Q: What part of the MarR family transcriptional regulator does this 73-residue minibinder cover, and what holds it there at the start? Here are the two chains.
Target sequence: MAKANQLESLTGGSGVHVFLVLWKAANAVQSFAGESISELEMCGSDFAVLEALLHKGPLPVNEIGKKVLLTSGSITVAVDRLETKGFVERRAHGTDRRTRVVHLTKSGRKLITRAYADHAADLERLVSASLTRTERETLMRLLKKIGHSAAGESKREGKHHSTEVTQKVSRGRK
Starting binder sequence: SAEEELDKIADQYNEAYDLFEKGDEESKEAARILLKSLKRSFYNVVLDDDSHPIGTIGNQTQQLNNFQKKLNQ

The two are predicted to dock like this:
């Protein structure tokens, strides 16, 4: 009974249809936007590192990893790669000489500033060509609405004892 | 603030990864539980955060999804 109703709904704007359209549109936009970034011959993690340094200023390697969610091994490799390309450099921290802080070089700053501006301009052209100002505002509101509803579902934390098990492992040793 | 919450989420991510790397099944199960919880927290935070580091959010999402796949193996 529920399966039959769900299948019929798939043809007329069901919840599944809404999610499929969302996924397809998001993937198409990301493909459009991501292609201009991929032309820089750097992977997404390298771009994220440069972007983080642009917005947050110089950071220790481990702090960059936290900002972009890379493990210690992965962030070290990414920073090494970017330093080899001349886009970042490690400097001694002024108040703690044992701490090495990653800085954008002049070349790295120029690269990421231009790439970010081009990326933003491309997205603005896409959105302005596709949507009116009112449609853009409505779309953003609707996307945030469904996203908040999904995140609200995660607040039903009593369904399984997963948080309790994690805390026992974390607290119970050492 | 969103920045403080994301820092906490990064710490939890690293904790989950450390549990995964221990390799025993109890630790891996704890990592799965922690990852599920922190992913929900991540989306609660980023939906309200109007800052625009598109590469950063893209990488964070990819890393969370890749780690989930590893834990499901």
């Amino acid at each position: 009974m529920a399966k039959a109703n769900q299948l019929e709904s798939l043809t007329g704007g069901s919840g599944v249809h809404v999610f499929l359209v969302l996924w397809k549109a998001a993937n198409a936009v990301q493909s459009f936007a991501g292609e201009s970034i991929s032309e820089l011959e750097m992977c997404g993690s390298d771009f994220a590192v440069l972007e983080a340094l642009l917005h947050k200023g110089p950071l220790p390697v481990n702090e960059i990893g936290k900002k972009v969610l890379l493990t210690s091994g992965s962030i070290t490799v990414a920073v090494d790669r970017l330093e080899t390309k001349g886009f970042v450099e490690r400097r001694a921290h002024g108040t703690d000489r044992r701490t090495r802080v990653v800085h954008l070089t002049k070349s790295g700053r120029k690269l990421i500033t231009r790439a970010y501006a081009d990326h933003a301009a491309d997205l603005e052209r896409l959105v302005s060509a596709s949507l009116t100002r009112t449609e853009r505002e409505t779309l953003m509101r609707l996307l945030k609405k469904i996203g908040h509803s999904a995140a609200g579902e995660s607040k039903r934390e009593g369904k399984h004892h997963s948080t309790e098990v994690t805390q026992k492992v974390s607290r119970g040793r050492k | 603030s969103a920045e403080e919450e994301l820092d906490k989420i990064a710490d939890q991510y690293n904790e989950a990864y450390d549990l995964f790397e221990k390799g025993d099944e109890e630790s891996k199960e704890a990592a799965r539980i922690l990852l599920k919880s922190l992913k929900r927290s991540f989306y609660n935070v980023v939906l309200d955060d109007d800052s625009h580091p598109i590469g950063t959010i893209g990488n964070q999402t990819q890393q969370l999804n890749n780690f989930q796949k590893k834990l499901n193996q």

A: It covers a mostly helical surface with three characters. One part is basic, with target Lys56, Lys66 and Lys67. Beside it is a greasy loop, target Leu69 and Leu70, running into Thr71. The rest is mixed: target Ser45, Ala48, Glu51 and His55 on one side, and Lys144, Gly147, His148, Ala151 and Ser154 on the other.

The binder meets it with three helices. In helix 1, Glu3, Asp7 and Asp11 form salt bridges with the target lysines, Ala10 lies against Lys66, and Tyr13 and Tyr17 reach Leu69 and Thr71. In helix 2, Asn44, Leu47 and Asp48 face Ala151, Gly147 and His148, while Asp50, in the loop that follows, pairs with Lys144. At the start of helix 3, the backbones of Ile54, Gly55 and Thr56 hydrogen-bond to Glu51; further along, Asn59, Gln60, Gln63 and Leu64 line the Val68 to Leu70 stretch.

All the structures and binding effects discussed here are model predictions, not measurements, and experiments could disagree.

Q: Step one is D18E + L64M, in helices 1 and 3. What does it do?

A: The predicted effect is close to nil, so the starting design stays the incumbent. Binder residue 18 has no steady target contact as Asp or as Glu. Met64 rests against target Leu69 just as Leu64 does. Both changes swap like for like, which probably explains the flat result.

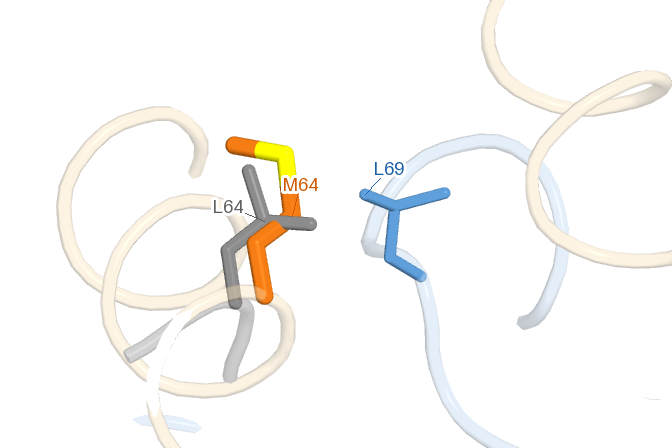
Close-up of L64M beside target Leu69, with the old side chain gray, the new one orange and the target blue. The close-ups each come from a single predicted structure, whose polar contacts are dashed; some don't hold up in repeat predictions, and the text doesn't count them.

Q: Next is Y13F + L47E, one change in helix 1 and one in helix 2. Does the pair help?

A: Computed binding goes down, and the incumbent is kept. Phe13 still lies against target Leu69, and Glu47 still sits against target Gly147 and His148, so the contact list hardly moves. A likely reason is that a charged Glu is a poor stand-in for greasy Leu where the side chain is packed, but the two changes are not separated.

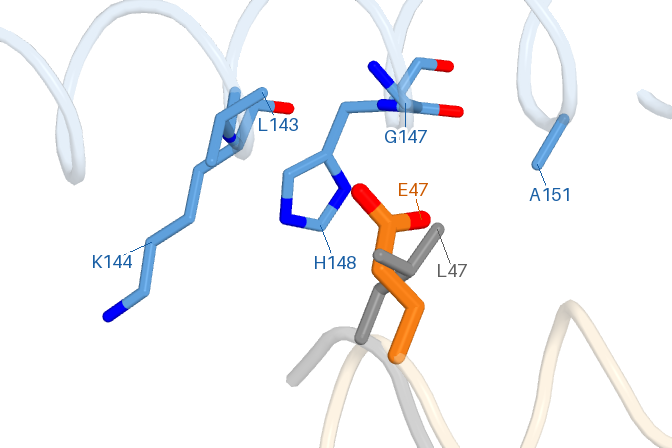
Close-up of L47E, with target Leu143, Lys144, Gly147, His148 and Ala151.

Q: What about A10K + N44K, which puts a lysine in each of the first two helices?

A: This design is less likely to bind, by the model, and is set aside. Lys10 touches target Lys66 and also Leu69, while Lys44 keeps Asn44's place against target Ala151. More contact does not bring a better prediction here, perhaps because Lys10 sets one positive charge beside another. How much each lysine costs is unknown.

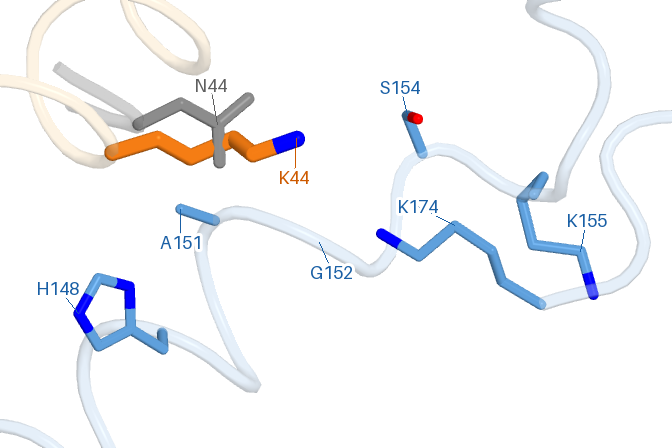
Close-up of N44K, with target His148, Ala151, Gly152, Ser154, Lys155 and Lys174.

Q: Now a single change in helix 1: N14F. Where does that lead?

A: To a positive predicted effect, and to a new incumbent carrying Phe14. Asn14 has no steady target contact, whereas Phe14 lies against target Lys66, Leu69 and Leu70. Binder Gln63 also gains contact with Leu69, though Thr56 loses its contact with Val68. As the only change, N14F earns the credit; a large aromatic ring plausibly suits this greasy loop better than a small polar side chain.

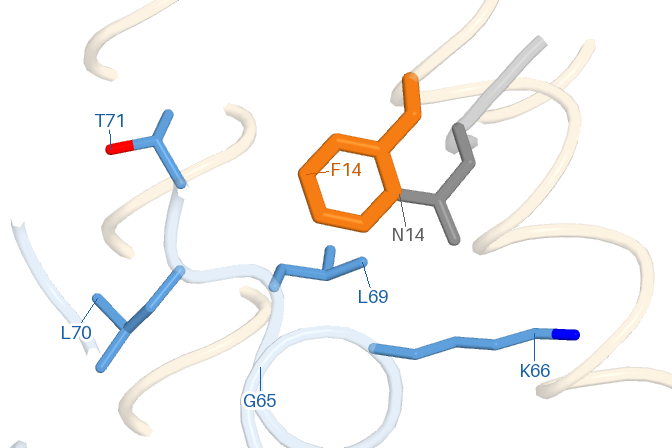
Close-up of N14F, with target Gly65, Lys66, Leu69, Leu70 and Thr71.

Q: On top of Phe14, what happens with Q12L + G55P, in helix 1 and at the start of helix 3?

A: Computed binding drops, and the incumbent stands. Residue 12 has no steady target contact before or after. At residue 55, the backbone hydrogen bond to target Glu51 disappears, and so does the neighboring one from Ile54. Pro55 does touch target Phe47, Glu51 and Tyr116, and Asn59 loses its packing against Ser45. Proline has no backbone N-H and is rigid, so G55P is the likelier source of the harm, though the pair leaves this unproven.

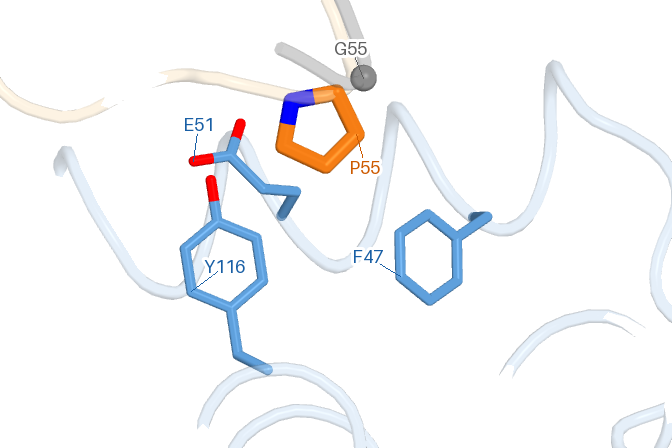
Close-up of G55P, with target Phe47, Glu51 and Tyr116.

Q: Step six is T56I + L64M, both in helix 3. Better or worse?

A: More likely to bind, by the model, so both changes join Phe14 in the incumbent. Ile56 keeps the backbone hydrogen bond to target Glu51 and gives up the one made by the Thr side chain, but now rests against Glu51 and Ala52. Met64 holds Leu64's place at Leu69, and Asn59 gains a hydrogen bond to Ser45. Greasy contact from Ile56 may outweigh the lost polar one, but the gain belongs to the pair.

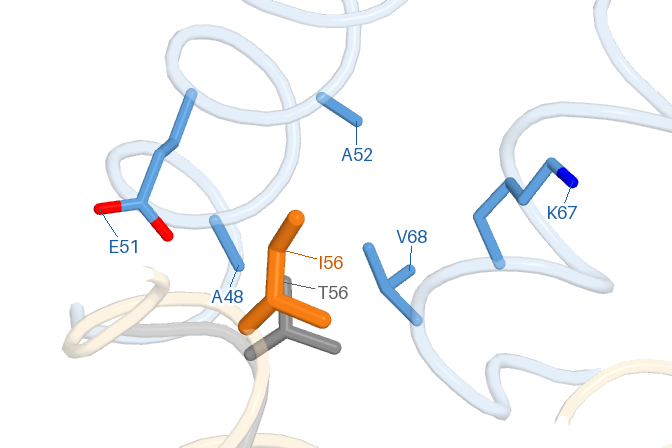
Close-up of T56I, with target Ala48, Glu51, Ala52, Lys67 and Val68.

Q: Then F14D + H52G, a change in helix 1 with one in the loop before helix 3?

A: The predicted effect is strongly negative, and neither change is kept. Phe14 lies against target Leu69 and Leu70 in the incumbent; Asp14 has no steady contact at all. Residue 52 shows none before or after, while Ile56 picks up Ala48. A small charged side chain cannot replace an aromatic ring against two leucines, so F14D is the natural suspect, but this step alone does not isolate it.

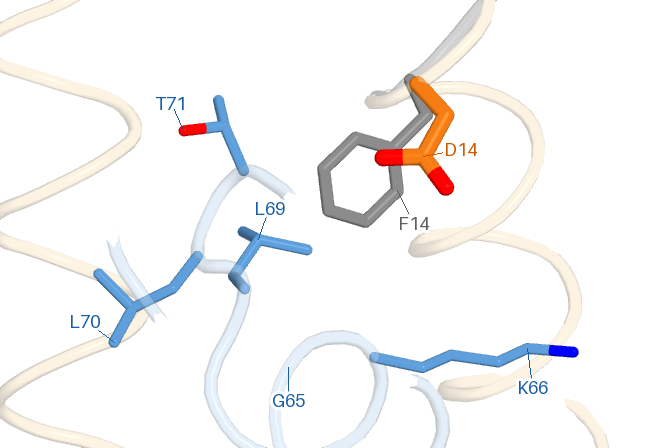
Close-up of F14D, with target Gly65, Lys66, Leu69, Leu70 and Thr71.

Q: And N59L alone, in helix 3?

A: Computed binding stays about level, so Asn59 remains. Asn59 hydrogen-bonds through its side chain to target Ser45 and to the backbone of Val68, and also lies against Ser45 and Ala48. Leu59 loses both hydrogen bonds but adds greasy contact with Val68 and Leu70, and Ile56 gains Val68 as well. The two kinds of contact seem to roughly cancel.

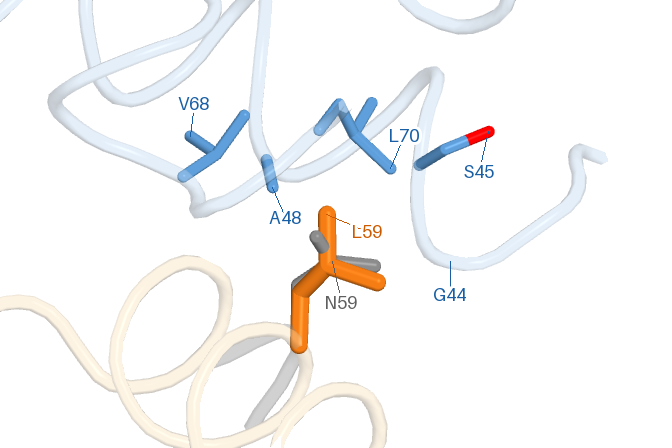
Close-up of N59L, with target Gly44, Ser45, Ala48, Val68 and Leu70.

Q: One turn further along that helix is Q60R. What does the model say?

A: Hardly any difference, and the incumbent is unchanged. Arg60 makes the same contacts as Gln60: a side-chain hydrogen bond to the backbone of target Lys67, and packing against Val68 and Leu69. Arg is longer and positively charged, yet it can evidently fill the same role in the model.

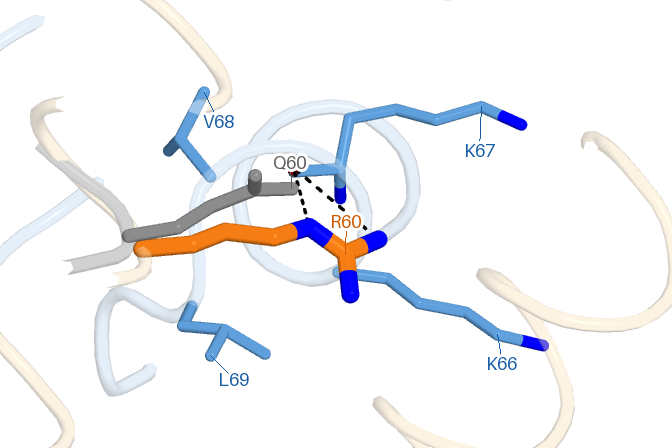
Close-up of Q60R, with target Lys66, Lys67, Val68 and Leu69.

Q: Helix 1 again, with E3L + F14L. Does a second greasy residue make up for a smaller one?

A: No; the design is far less likely to bind, by the model, and is dropped. Glu3's salt bridges with target Lys56 and Lys67 give way to a faint contact between Leu3 and Lys56. Leu14 has no steady contact where Phe14 meets Leu69 and Leu70, and Asn59 loses its hydrogen bond to Ser45. Lost charge pairing and lost aromatic bulk could both contribute, in unknown shares.

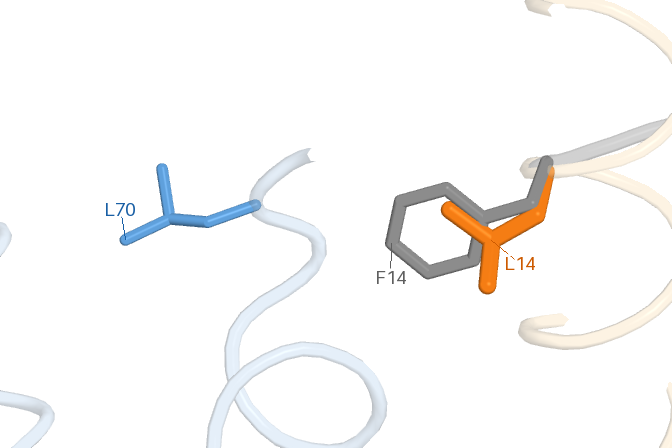
Close-up of F14L, the old binder laid onto the new pose, with target Leu70.

Q: How does D50E + Q62A fare, in the loop and in helix 3?

A: The prediction barely shifts, and the incumbent stays. Glu50 keeps Asp50's salt bridge with target Lys144, and residue 62 has no steady target contact either way. The preserved charge pairing is the likely reason so little changes.

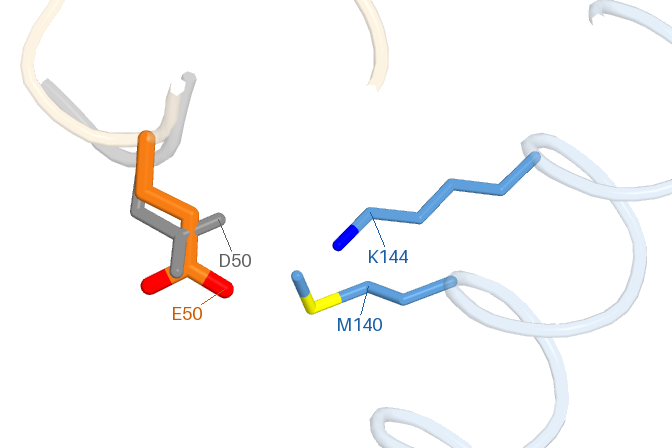
Close-up of D50E, with target Met140 and Lys144.

Q: Next, P53D + T61I, again in the loop and in helix 3?

A: The predicted effect is positive, and both changes enter the incumbent beside Phe14, Ile56 and Met64. Pro53 makes only slight contact with target Glu51 and Tyr116. Asp53 gains a hydrogen bond to target His55 but also sits near Glu51, a like charge that should count against it. Residue 61 has no steady target contact before or after. The new hydrogen bond may be what helps, but the pair shares the credit.

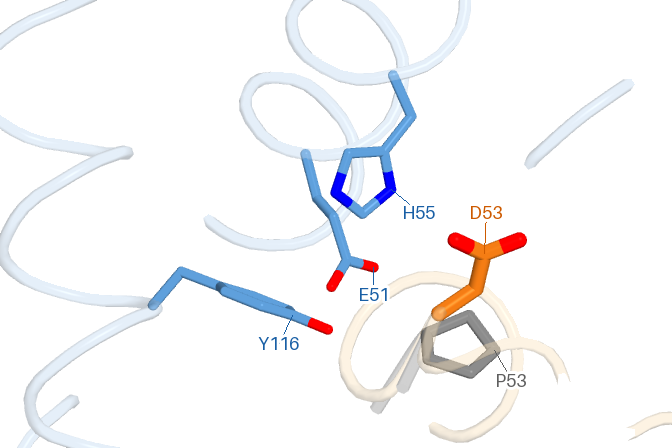
Close-up of P53D, with target Glu51, His55 and Tyr116.

Q: H52G now comes alone. What does it do?

A: Almost nothing to computed binding, and His52 is retained. The residue 52 contact is a hydrogen bond from its own backbone to target Tyr116, and Gly52 keeps it, so the His side chain seems to matter little. This also makes F14D the probable cause of most of the harm in step seven, although the incumbent has changed since then.

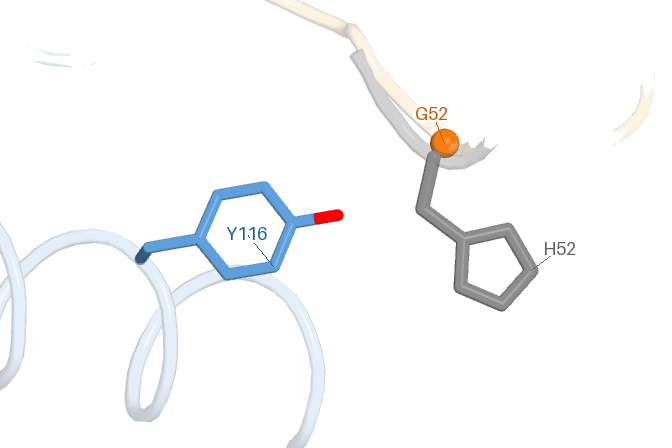
Close-up of H52G, with target Tyr116.

Q: And I54A + Q60V, both in helix 3?

A: Computed binding goes down, so neither is kept. Ile54 gives target Glu51 a backbone hydrogen bond and lies against His119; Ala54 has only a slight contact with Glu51. Val60 still reaches Val68 and Leu69 but loses the hydrogen bond to the Lys67 backbone, and Asn59 loses Ser45. Ala is smaller and Val cannot hydrogen-bond through its side chain, so either change could be at fault.

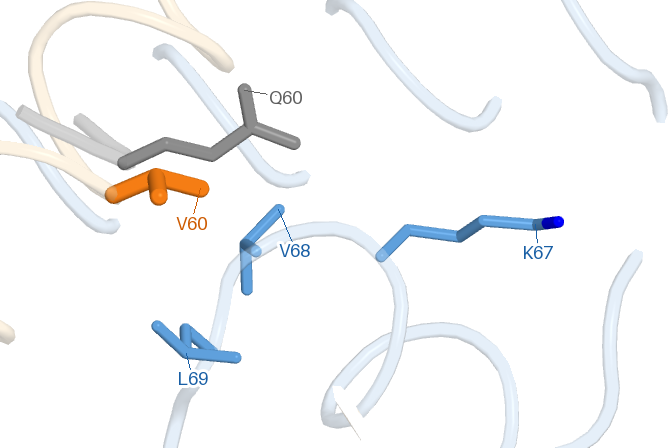
Close-up of Q60V, with target Lys67, Val68 and Leu69.

Q: What of D7E + Y17L, two changes in helix 1?

A: The model sees no real change, and the incumbent holds. That is surprising: Glu7 has only a faint contact with target Lys66 and Lys67 where Asp7 has a salt bridge, Leu17 meets Thr71 more weakly than Tyr17, and Asn59 loses its hydrogen bond to Ser45. The contacts do not explain why the prediction holds steady.

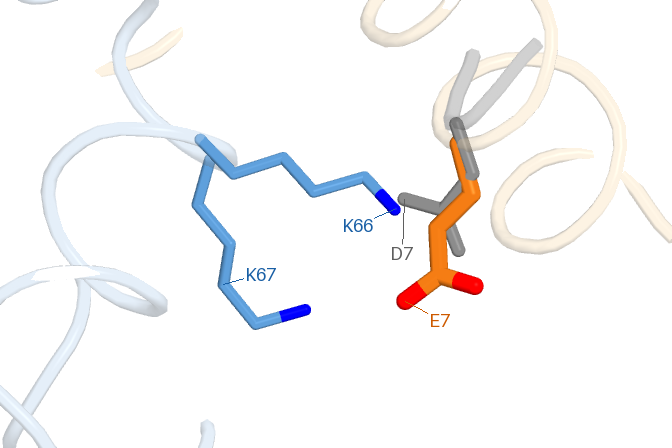
Close-up of D7E, with target Lys66 and Lys67.

Q: Which design is the overall best, then?

A: The one reached with P53D + T61I. It differs from the start by N14F + P53D + T56I + T61I + L64M, and is predicted to bind far better than the starting design.
Final binder sequence: SAEEELDKIADQYFEAYDLFEKGDEESKEAARILLKSLKRSFYNVVLDDDSHDIGIIGNQIQQMNNFQKKLNQ

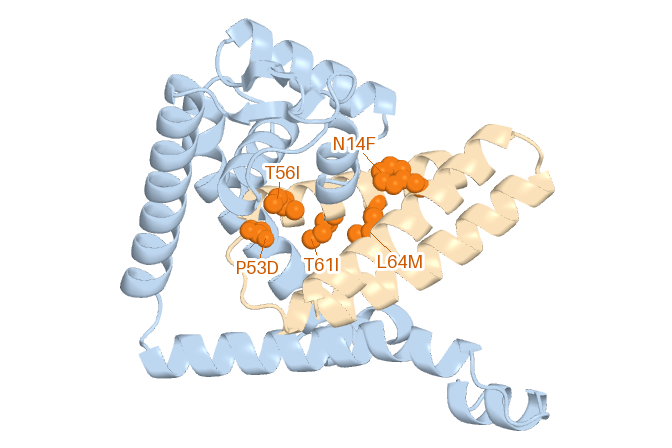
The whole final complex, target pale blue and binder pale orange, with the side chains that differ from the start as orange spheres.

Q: So what does this target want from a binder?

A: The predictions favor, above all, a large aromatic side chain at binder position 14, against target Leu69 and Leu70. Phe gives a clear gain there on its own, while Asp and Leu each appear in designs that fall far behind.

Around it, they favor acidic residues facing the target's lysines: Glu3, Asp7 and Asp11 toward the basic patch, and Asp or Glu at position 50 toward Lys144. Losing Glu3 coincides with a large drop, though F14L is there too, and Glu at position 7 is tolerated. Extra lysines on this face look unwise, with the caution that they are tried only as a pair.

At the start of helix 3, the backbone contacts with target Glu51 seem worth protecting. That argues for Gly at 55, without proline, and for Ile at 54, though each alternative is tried only alongside another change. Ile at 56 and Asp at 53 both arrive in improved pairs, so they are promising rather than proven. Leu47 looks better left greasy than made acidic, with the same doubt.

Other positions are forgiving in the model: Asn or Leu at 59, Gln or Arg at 60, and His or Gly at 52 score much alike. Effort is better spent on the aromatic anchor, the charge pairs and the Glu51 backbone contacts.